Student: The target is an HTH domain-containing protein from Providencia: MLPTNRKYDRMAMRLSALITRLMAGESLVLSCLAQEFNVSERTLQRDLRERLAYLGVEGRQGCYRLPINTLKAYRDKKMFLPL

The starting antibody Fv, numbered sequentially along each chain, is: VH: QVQLQQSGAELVRPGTSVKISCKASGYTLTNLKIGWVKQRPGHGLEWIGDIRLKSGSANYNEKFKGKATLTADTSSSTAYMQLSSLTSEDSAVYFCATTENKELYWGQGTTLTVSS VL: DIQMTQSSSSFSVSLGDRTTITCKASEDIQDFLAWFQQKPGNAPRLLISGASTLRTGVPSRFSGSGSGKDYTLSITSLQTEDVATYYCQQHAYKPWTFGGGTKLEIK

This is the structural model for those sequences.
């Protein structure tokens, strides 16, 4: 079994998941994501506001999403689903 | 296509607990998200929370913390909602719902009647 | 929490007429607004999401409009199968919240 850099693999997978969910129009809750990914909320805030700053995510009370106009620029508007 | 099958109607006494199930089939997502909605006559619709089947990660509406507990069994593709310390205010129809491939899918609803 | 208000609890409308249902949010929800139709004994049916995006299989007589805090569901040429209760829901920020519903009836 070859050794791998598990820290960078975990971060790459986490950032990929965040991008995928944001691009699907999801509203991300930091406390839930922190538990899911076993990282601090501060780490997730850094992910969203620094590492993924180019996406222009908007936040309200620990909840983050892409603005509707950003989603329309990247995605089929039929992907914007409630619940 | 995705199908959500909920457990049957429940008639229970105040002060007890109940566990409602929502079994998902026909989905392709690895970490499907199941949402829960309460509908009580005259009170419209309320979002309770959601849970991801694979990770068990849950989000709760603050109004339902302490009342509802969401769990998931990945091997059976089933989400559960336990309602505790039941009162007449908990009598309602409870729906589960999910999204996949640009579509929203609903369970058939589970009627809970809390009666002395 | 973002409060969603549907000011009318019910309307009586004639077949073939145009009607509108309004929904007001307590905060700007940036067009993240869904409309649901529900008939007794059934789960809600998603008609429109993103304020104006008509869902698959929903008749074109349904349309949605609005922005910011103020949104409208429009039904042209009302049919008997449109008798239902209509709910709005914001899907901008959790917790998701619904309007109180508007029941359409036929005169």
């Amino acid at each position: 079994m070859l050794p791998t850099n598990r820290k960078y693999d975990r971060m790459a997978m986490r950032l990929s998941a965040l991008i995928t969910r944001l691009m699907a129009g999801e509203s991300l809750v930091l406390s839930c994501l922190a538990q899911e990914f076993n990282v601090s909320e501060r780490t997730l805030q850094r992910d969203l506001r620094e590492r993924l700053a180019y996406l222009g995510v908007e936040g309200r009370q620990g909840c983050y999403r892409l603005p509707i106009n950003t989603l329309k620029a990247y995605r089929d508007k039929k992907m914007f689903l409630p619940l | 296509q995705v199908q959500l099958q909920q457990s049957g109607a429940e008639l229970v006494r105040p002060g007890t607990s109940v566990k409602i199930s929502c079994k998902a089939s026909g989905y392709t997502l690895t970490n499907l998200k199941i949402g829960w909605v309460k509908q009580r006559p005259g009170h419209g619709l309320e979002w309770i929370g959601d849970i991801r089947l694979k990770s068990g990660s849950a989000n709760y509406n603050e109004k339902f913390k302490g009342k509802a507990t969401l769990t998931a069994d990945t091997s059976s593709s089933t989400a559960y909602m336990q309602l505790s310390s039941l009162t007449s205010e908990d009598s309602a129809v409870y729906f589960c719902a999910t999204t996949e491939n640009k579509e929203l899918y609903w369970g058939q609803g589970t009627t809970l009647t809390v009666s002395s | 929490d973002i409060q969603m208000t549907q000011s009318s609890s019910s309307f009586s409308v004639s077949l073939g007429d145009r009607t509108t249902i309004t929904c007001k949010a307590s905060e700007d929800i940036q067009d993240f607004l869904a409309w649901f139709q529900q008939k007794p004994g059934n789960a809600p049916r998603l008609l429109i999401s993103g304020a104006s995006t008509l869902r698959t299989g929903v008749p074109s007589r349904f349309s949605g409009s609005g922005s910011g805090k103020d949104y409208t569901l429009s039904i042209t040429s009302l049919q008997t199968e449109d008798v239902a209760t209509y709910y709005c829901q914001q899907h901008a920020y959790k917790p998701w919240t619904f309007g109180g519903g508007t029941k359409l009836e036929i005169k």

Tutor: Every structure and binding effect here is computed, not measured.

Student: The first step is heavy-chain K to D at position 102 and light-chain A to S at position 92. K102 touches target K78 and M79 and salt-bridges D76; A92's backbone hydrogen-bonds to target S27 and R65. Worth keeping?

Tutor: Yes, predicted binding improves, making this the baseline. D102 only grazes the target, while S92 trades the S27 bond for another to R65. That bond may help, as may removing positive charge near target K78.

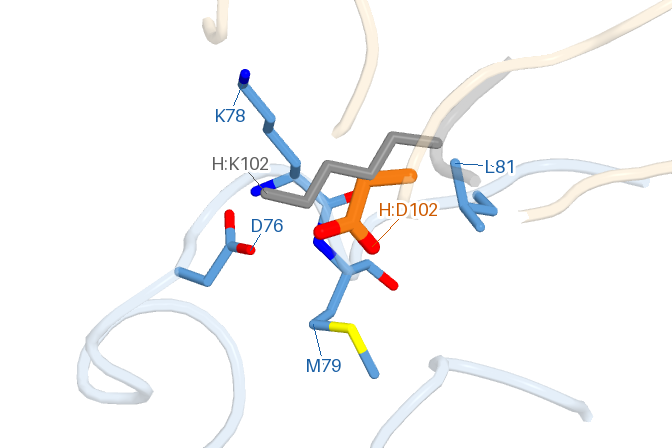
Heavy-chain K to D at position 102 near target D76, K78, M79 and L81, with old side chains gray, new orange and target residues blue. In every panel, a dashed line is a polar contact in that particular model; the text counts only contacts that most of the models share.

Student: Next come heavy-chain K to G at position 54, which has no steady contact, and light-chain H to V at position 91, against target P82. Gain, loss or neutral?

Tutor: A large predicted loss. V91 still meets P82, but light-chain A34 and Q89 lose it. Glycine might loosen CDR-H2, though neither replacement is tested alone.

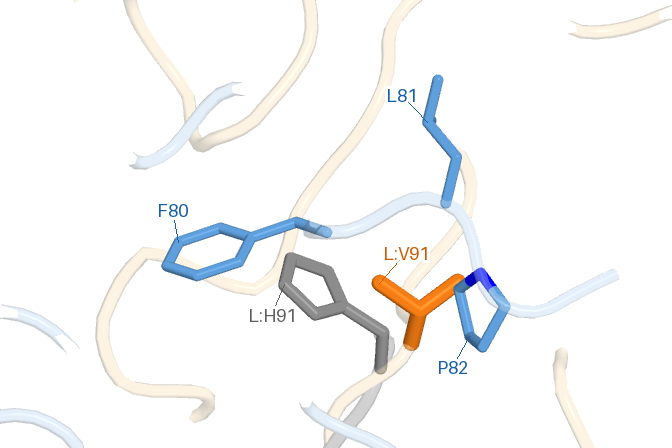
Light-chain H to V at position 91 beside target F80, L81 and P82.

Student: How does affinity change with heavy-chain L to F at position 104, against target L83, and light-chain T to S at position 56, without steady contact?

Tutor: It probably falls sharply. F104 keeps L83, but heavy-chain W106 loses it, suggesting that the larger ring crowds this pocket.

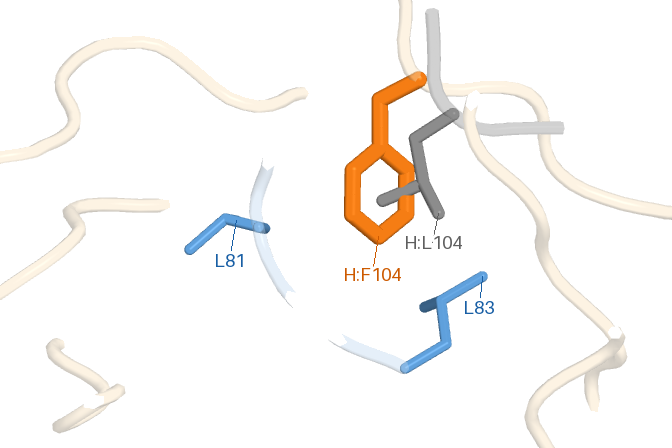
Heavy-chain L to F at position 104 near target L81 and L83.

Student: Would light-chain R to P at position 55 and Y to E at position 93 be worth adopting? R55 touches target L81; Y93 lies against target G59, R60, C63, Y64 and R65.

Tutor: No, predicted binding declines. P55 touches target M79, and E93 has no steady partner. Despite the nearby arginines, negative charge seems a poor substitute for the ring's broad packing.

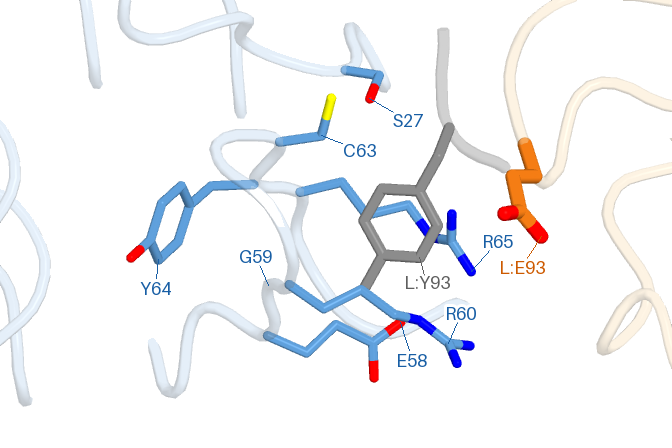
Light-chain Y to E at position 93 near target R60, C63 and R65.

Student: How would you label heavy-chain N to S at position 31 with light-chain T to N at position 56? N31 grazes target R21 and E36; T56 has no steady contact.

Tutor: Neutral in the predictions, so the baseline stays. Neither new residue engages the target, and both positions appear peripheral.

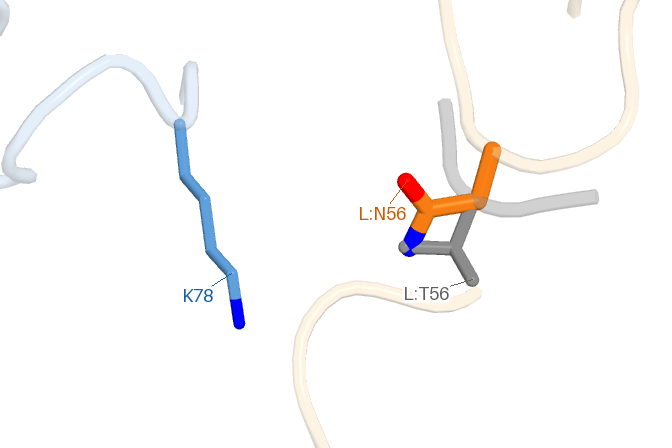
Light-chain T to N at position 56 with target K78.

Student: What happens to affinity with light-chain S to P at position 92 and Y to W at position 93? These hold target R65 and the surface around R60, respectively.

Tutor: It probably drops steeply. W93 covers similar ground, but P92 bonds to target S27 instead of R65. Proline lacks serine's hydroxyl and constrains the backbone, which may distort CDR-L3.

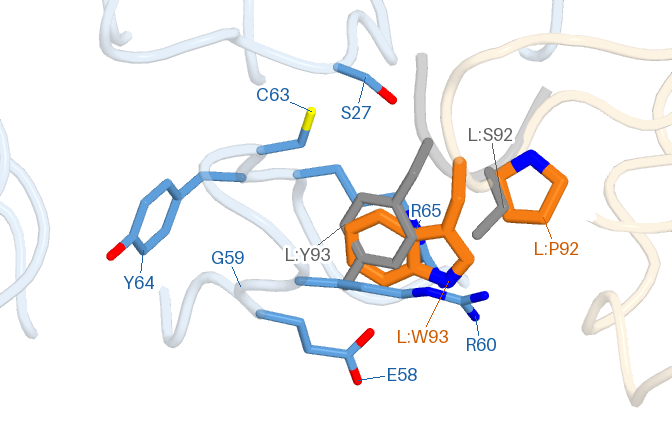
Light-chain S to P at position 92 and Y to W at position 93 near target S27, R60 and R65.

Student: Should we keep heavy-chain D to N at position 102 with light-chain S to V at position 92? D102 brushes target K78, M79 and L81; S92 bonds to target R65.

Tutor: No, predicted binding is far worse, with no reliable pose to inspect. Losing the charge, the hydroxyl or both could be responsible.

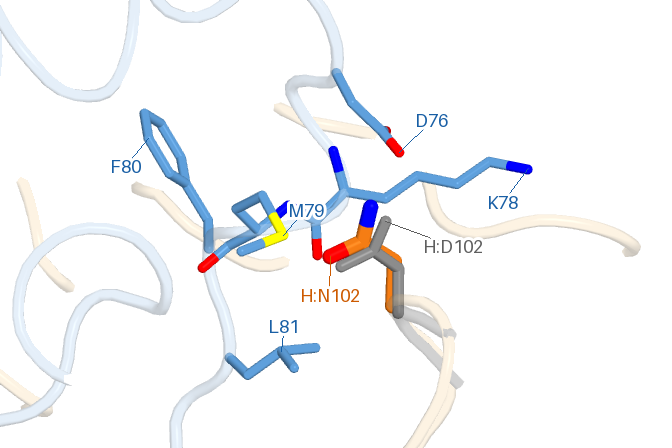
Heavy-chain D to N at position 102, overlaid on the baseline pose near target K78, M79 and L81.

Student: Gain, loss or neutral for light-chain E to R at position 27 and T to S at position 53? E27 salt-bridges target R60; T53 grazes target K77.

Tutor: A large predicted loss, and the placement is uncertain. Charge reversal plausibly turns attraction to R60 into repulsion.

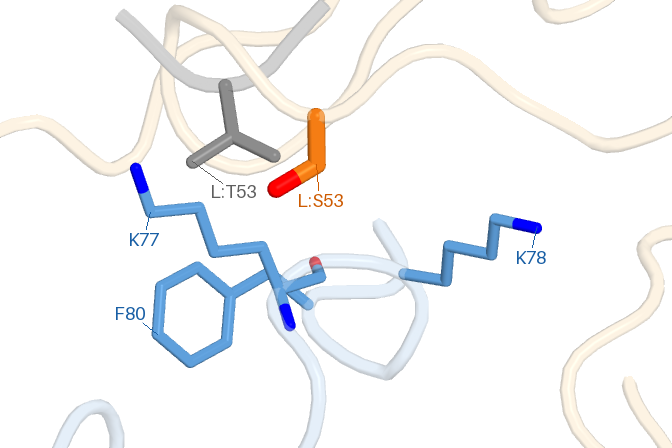
Light-chain T to S at position 53 near target K77, K78 and F80.

Student: How does affinity respond to heavy-chain D to E at position 102 and light-chain E to Y at position 27? D102 skims target K78, M79 and L81, while E27 pairs with target R60.

Tutor: It probably decreases. E102 reaches target R75 for a salt bridge and touches M79, but Y27 merely packs against R60. The new charge pair may not repay the lost one.

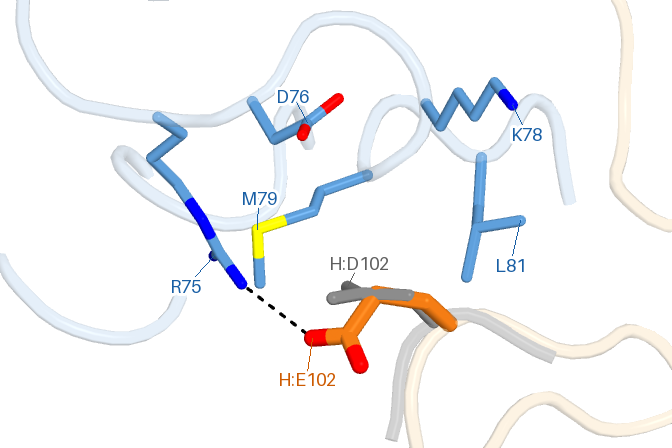
Heavy-chain D to E at position 102 near target R75, K78 and M79.

Student: Are light-chain F to L at position 32 and Y to R at position 93 worth keeping? F32 contacts target R65, I68 and L71; Y93 covers the surface around target R60.

Tutor: No, predicted binding falls heavily and no dependable pose emerges. Two packing rings disappear, and R93 may repel the target's arginines.

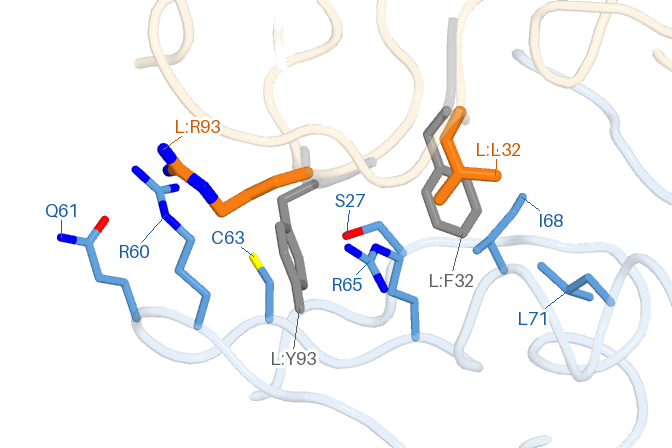
Light-chain F to L at position 32 and Y to R at position 93, overlaid on the baseline pose near target R60, R65, I68 and L71.

Student: Which label fits light-chain Q to T at position 30 and W to I at position 96? Q30 hydrogen-bonds to target R65; W96 touches target S27, P82 and L83 and bonds to P82's backbone.

Tutor: A predicted gain, and our new baseline. T30 retains the R65 bond, I96 touches only L83, and light-chain D31 gains target I68. Smaller side chains may allow a better fit, though the contacts don't settle it.

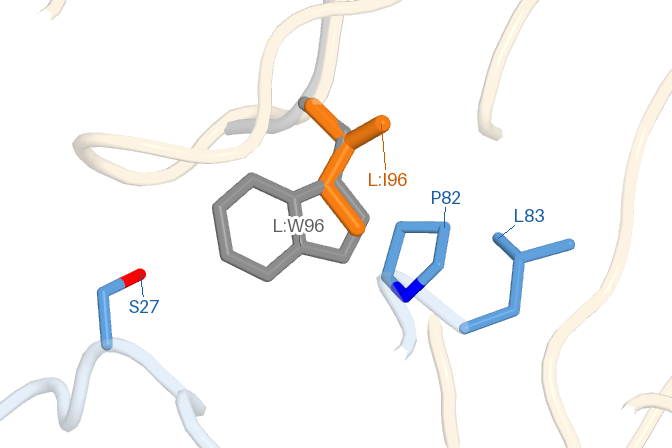
Light-chain W to I at position 96 beside target S27, P82 and L83.

Student: What do light-chain R to F at position 55 and S to P at position 92 do to affinity? R55 brushes target M79 and L81; S92 bonds to target R65.

Tutor: They probably lower it greatly. The pose shifts: F55 has no steady contact, P92 meets target I68, and heavy-chain K33 loses its salt bridge to target E26. Again, proline may disrupt the hold on R65.

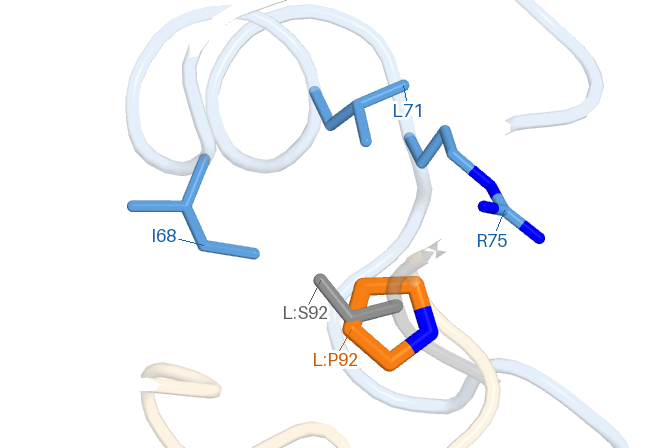
Light-chain S to P at position 92, with the old binder overlaid on the new pose near target I68, L71 and R75.

Student: Would adopting light-chain T to N at position 30 and F to H at position 32 help? T30 bonds to target R65; F32 rests against target R65, I68 and L71.

Tutor: Not especially; predicted binding barely changes, so the baseline stands. Both touch R65 and I68, and N30 and H32 bond to the target backbone at I68 and L66, respectively. Those bonds may offset lost contacts, including L71.

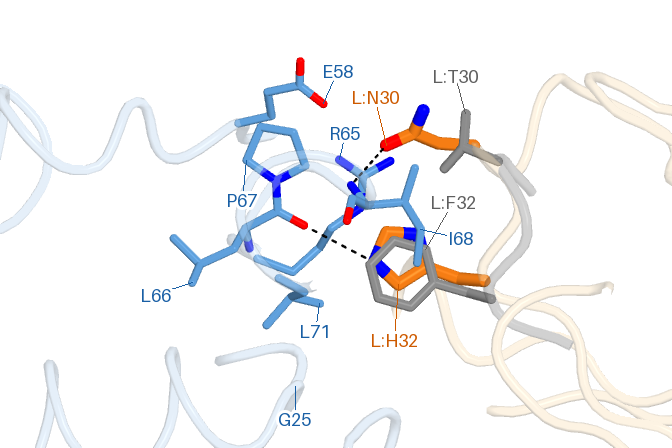
Light-chain T to N at position 30 and F to H at position 32 near target R65, L66, I68 and L71.

Student: Gain, loss or neutral for light-chain T to Y at position 53 and H to V at position 91? T53 touches target M79; H91 touches target F80 and P82.

Tutor: A predicted gain, carried forward. V91 preserves both contacts, Y53 lies against target K77 and K78, and light-chain R55 bonds to K78's backbone. The ring plausibly suits those long lysine chains. V91 also appears in an earlier loss, so its effect may depend on the accompanying replacements.

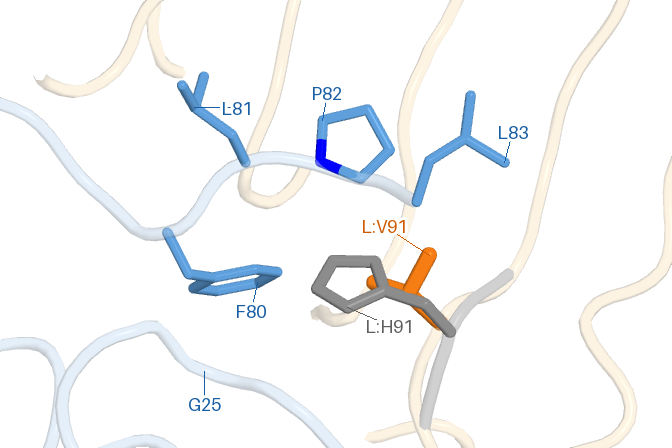
Light-chain H to V at position 91 near target F80, P82 and L83.

Student: How does affinity fare with light-chain F to W at position 32 and Y to F at position 53? F32 contacts target R65, I68, L71 and F80; Y53 contacts target K77 and K78.

Tutor: It probably falls sharply. W32 exchanges F80 for target G25, F53 exchanges K77 for target M79, and light-chain S92 loses its backbone bond to R65. Extra bulk or the missing hydroxyl could be responsible.

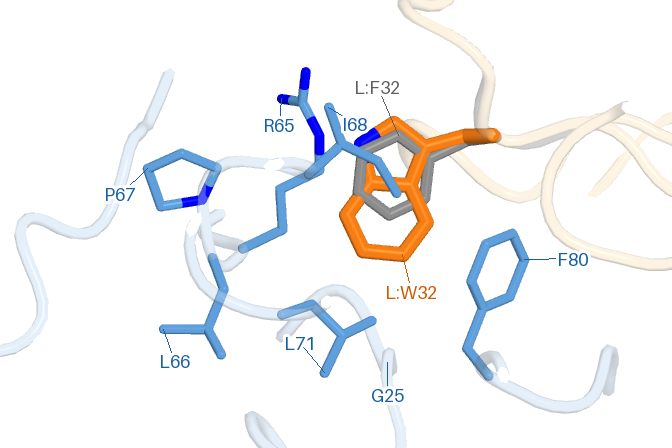
Light-chain F to W at position 32 near target G25, R65, I68, L71 and F80.

Student: Which design comes out best?

Tutor: The one with heavy-chain D102 and light-chain T30, Y53, V91, S92 and I96, predicted to bind far better than the start: VH: QVQLQQSGAELVRPGTSVKISCKASGYTLTNLKIGWVKQRPGHGLEWIGDIRLKSGSANYNEKFKGKATLTADTSSSTAYMQLSSLTSEDSAVYFCATTENDELYWGQGTTLTVSS VL: DIQMTQSSSSFSVSLGDRTTITCKASEDITDFLAWFQQKPGNAPRLLISGASYLRTGVPSRFSGSGSGKDYTLSITSLQTEDVATYYCQQVSYKPITFGGGTKLEIK

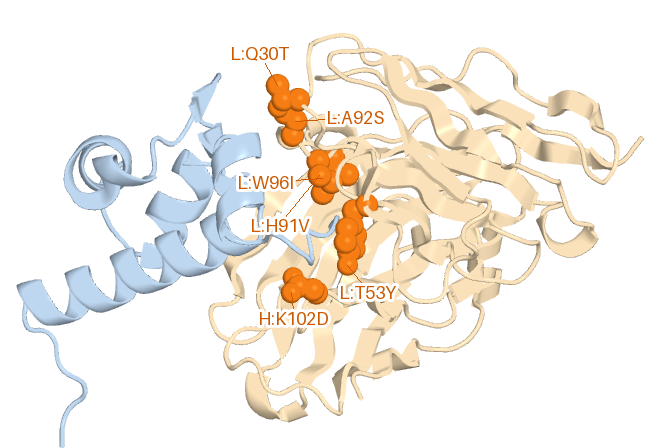
The final complex, with the target pale blue, the binder pale orange and side chains differing from the start as orange spheres.

Student: What does this target want from a binder?

Tutor: The predictions favor compact hydrophobic side chains at light-chain 91 and 96 around the target's F80-to-L83 tail. They favor light-chain rings: F32 against target I68 and L71, Y93 against R60 and R65, and Y53 against K77 and K78. Light-chain S92 supplies hydrogen bonds to target R65.

Charges are best matched: light-chain E27 with target R60, heavy-chain D102 with target R75, and heavy-chain K33 and R52, which no step tests, with target E26.

The predictions discourage proline or valine at light-chain 92, charged residues at light-chain 93, arginine at light-chain 27, and extra bulk at light-chain 32 or heavy-chain 104. Every step pairs two replacements, so these individual preferences remain inferences.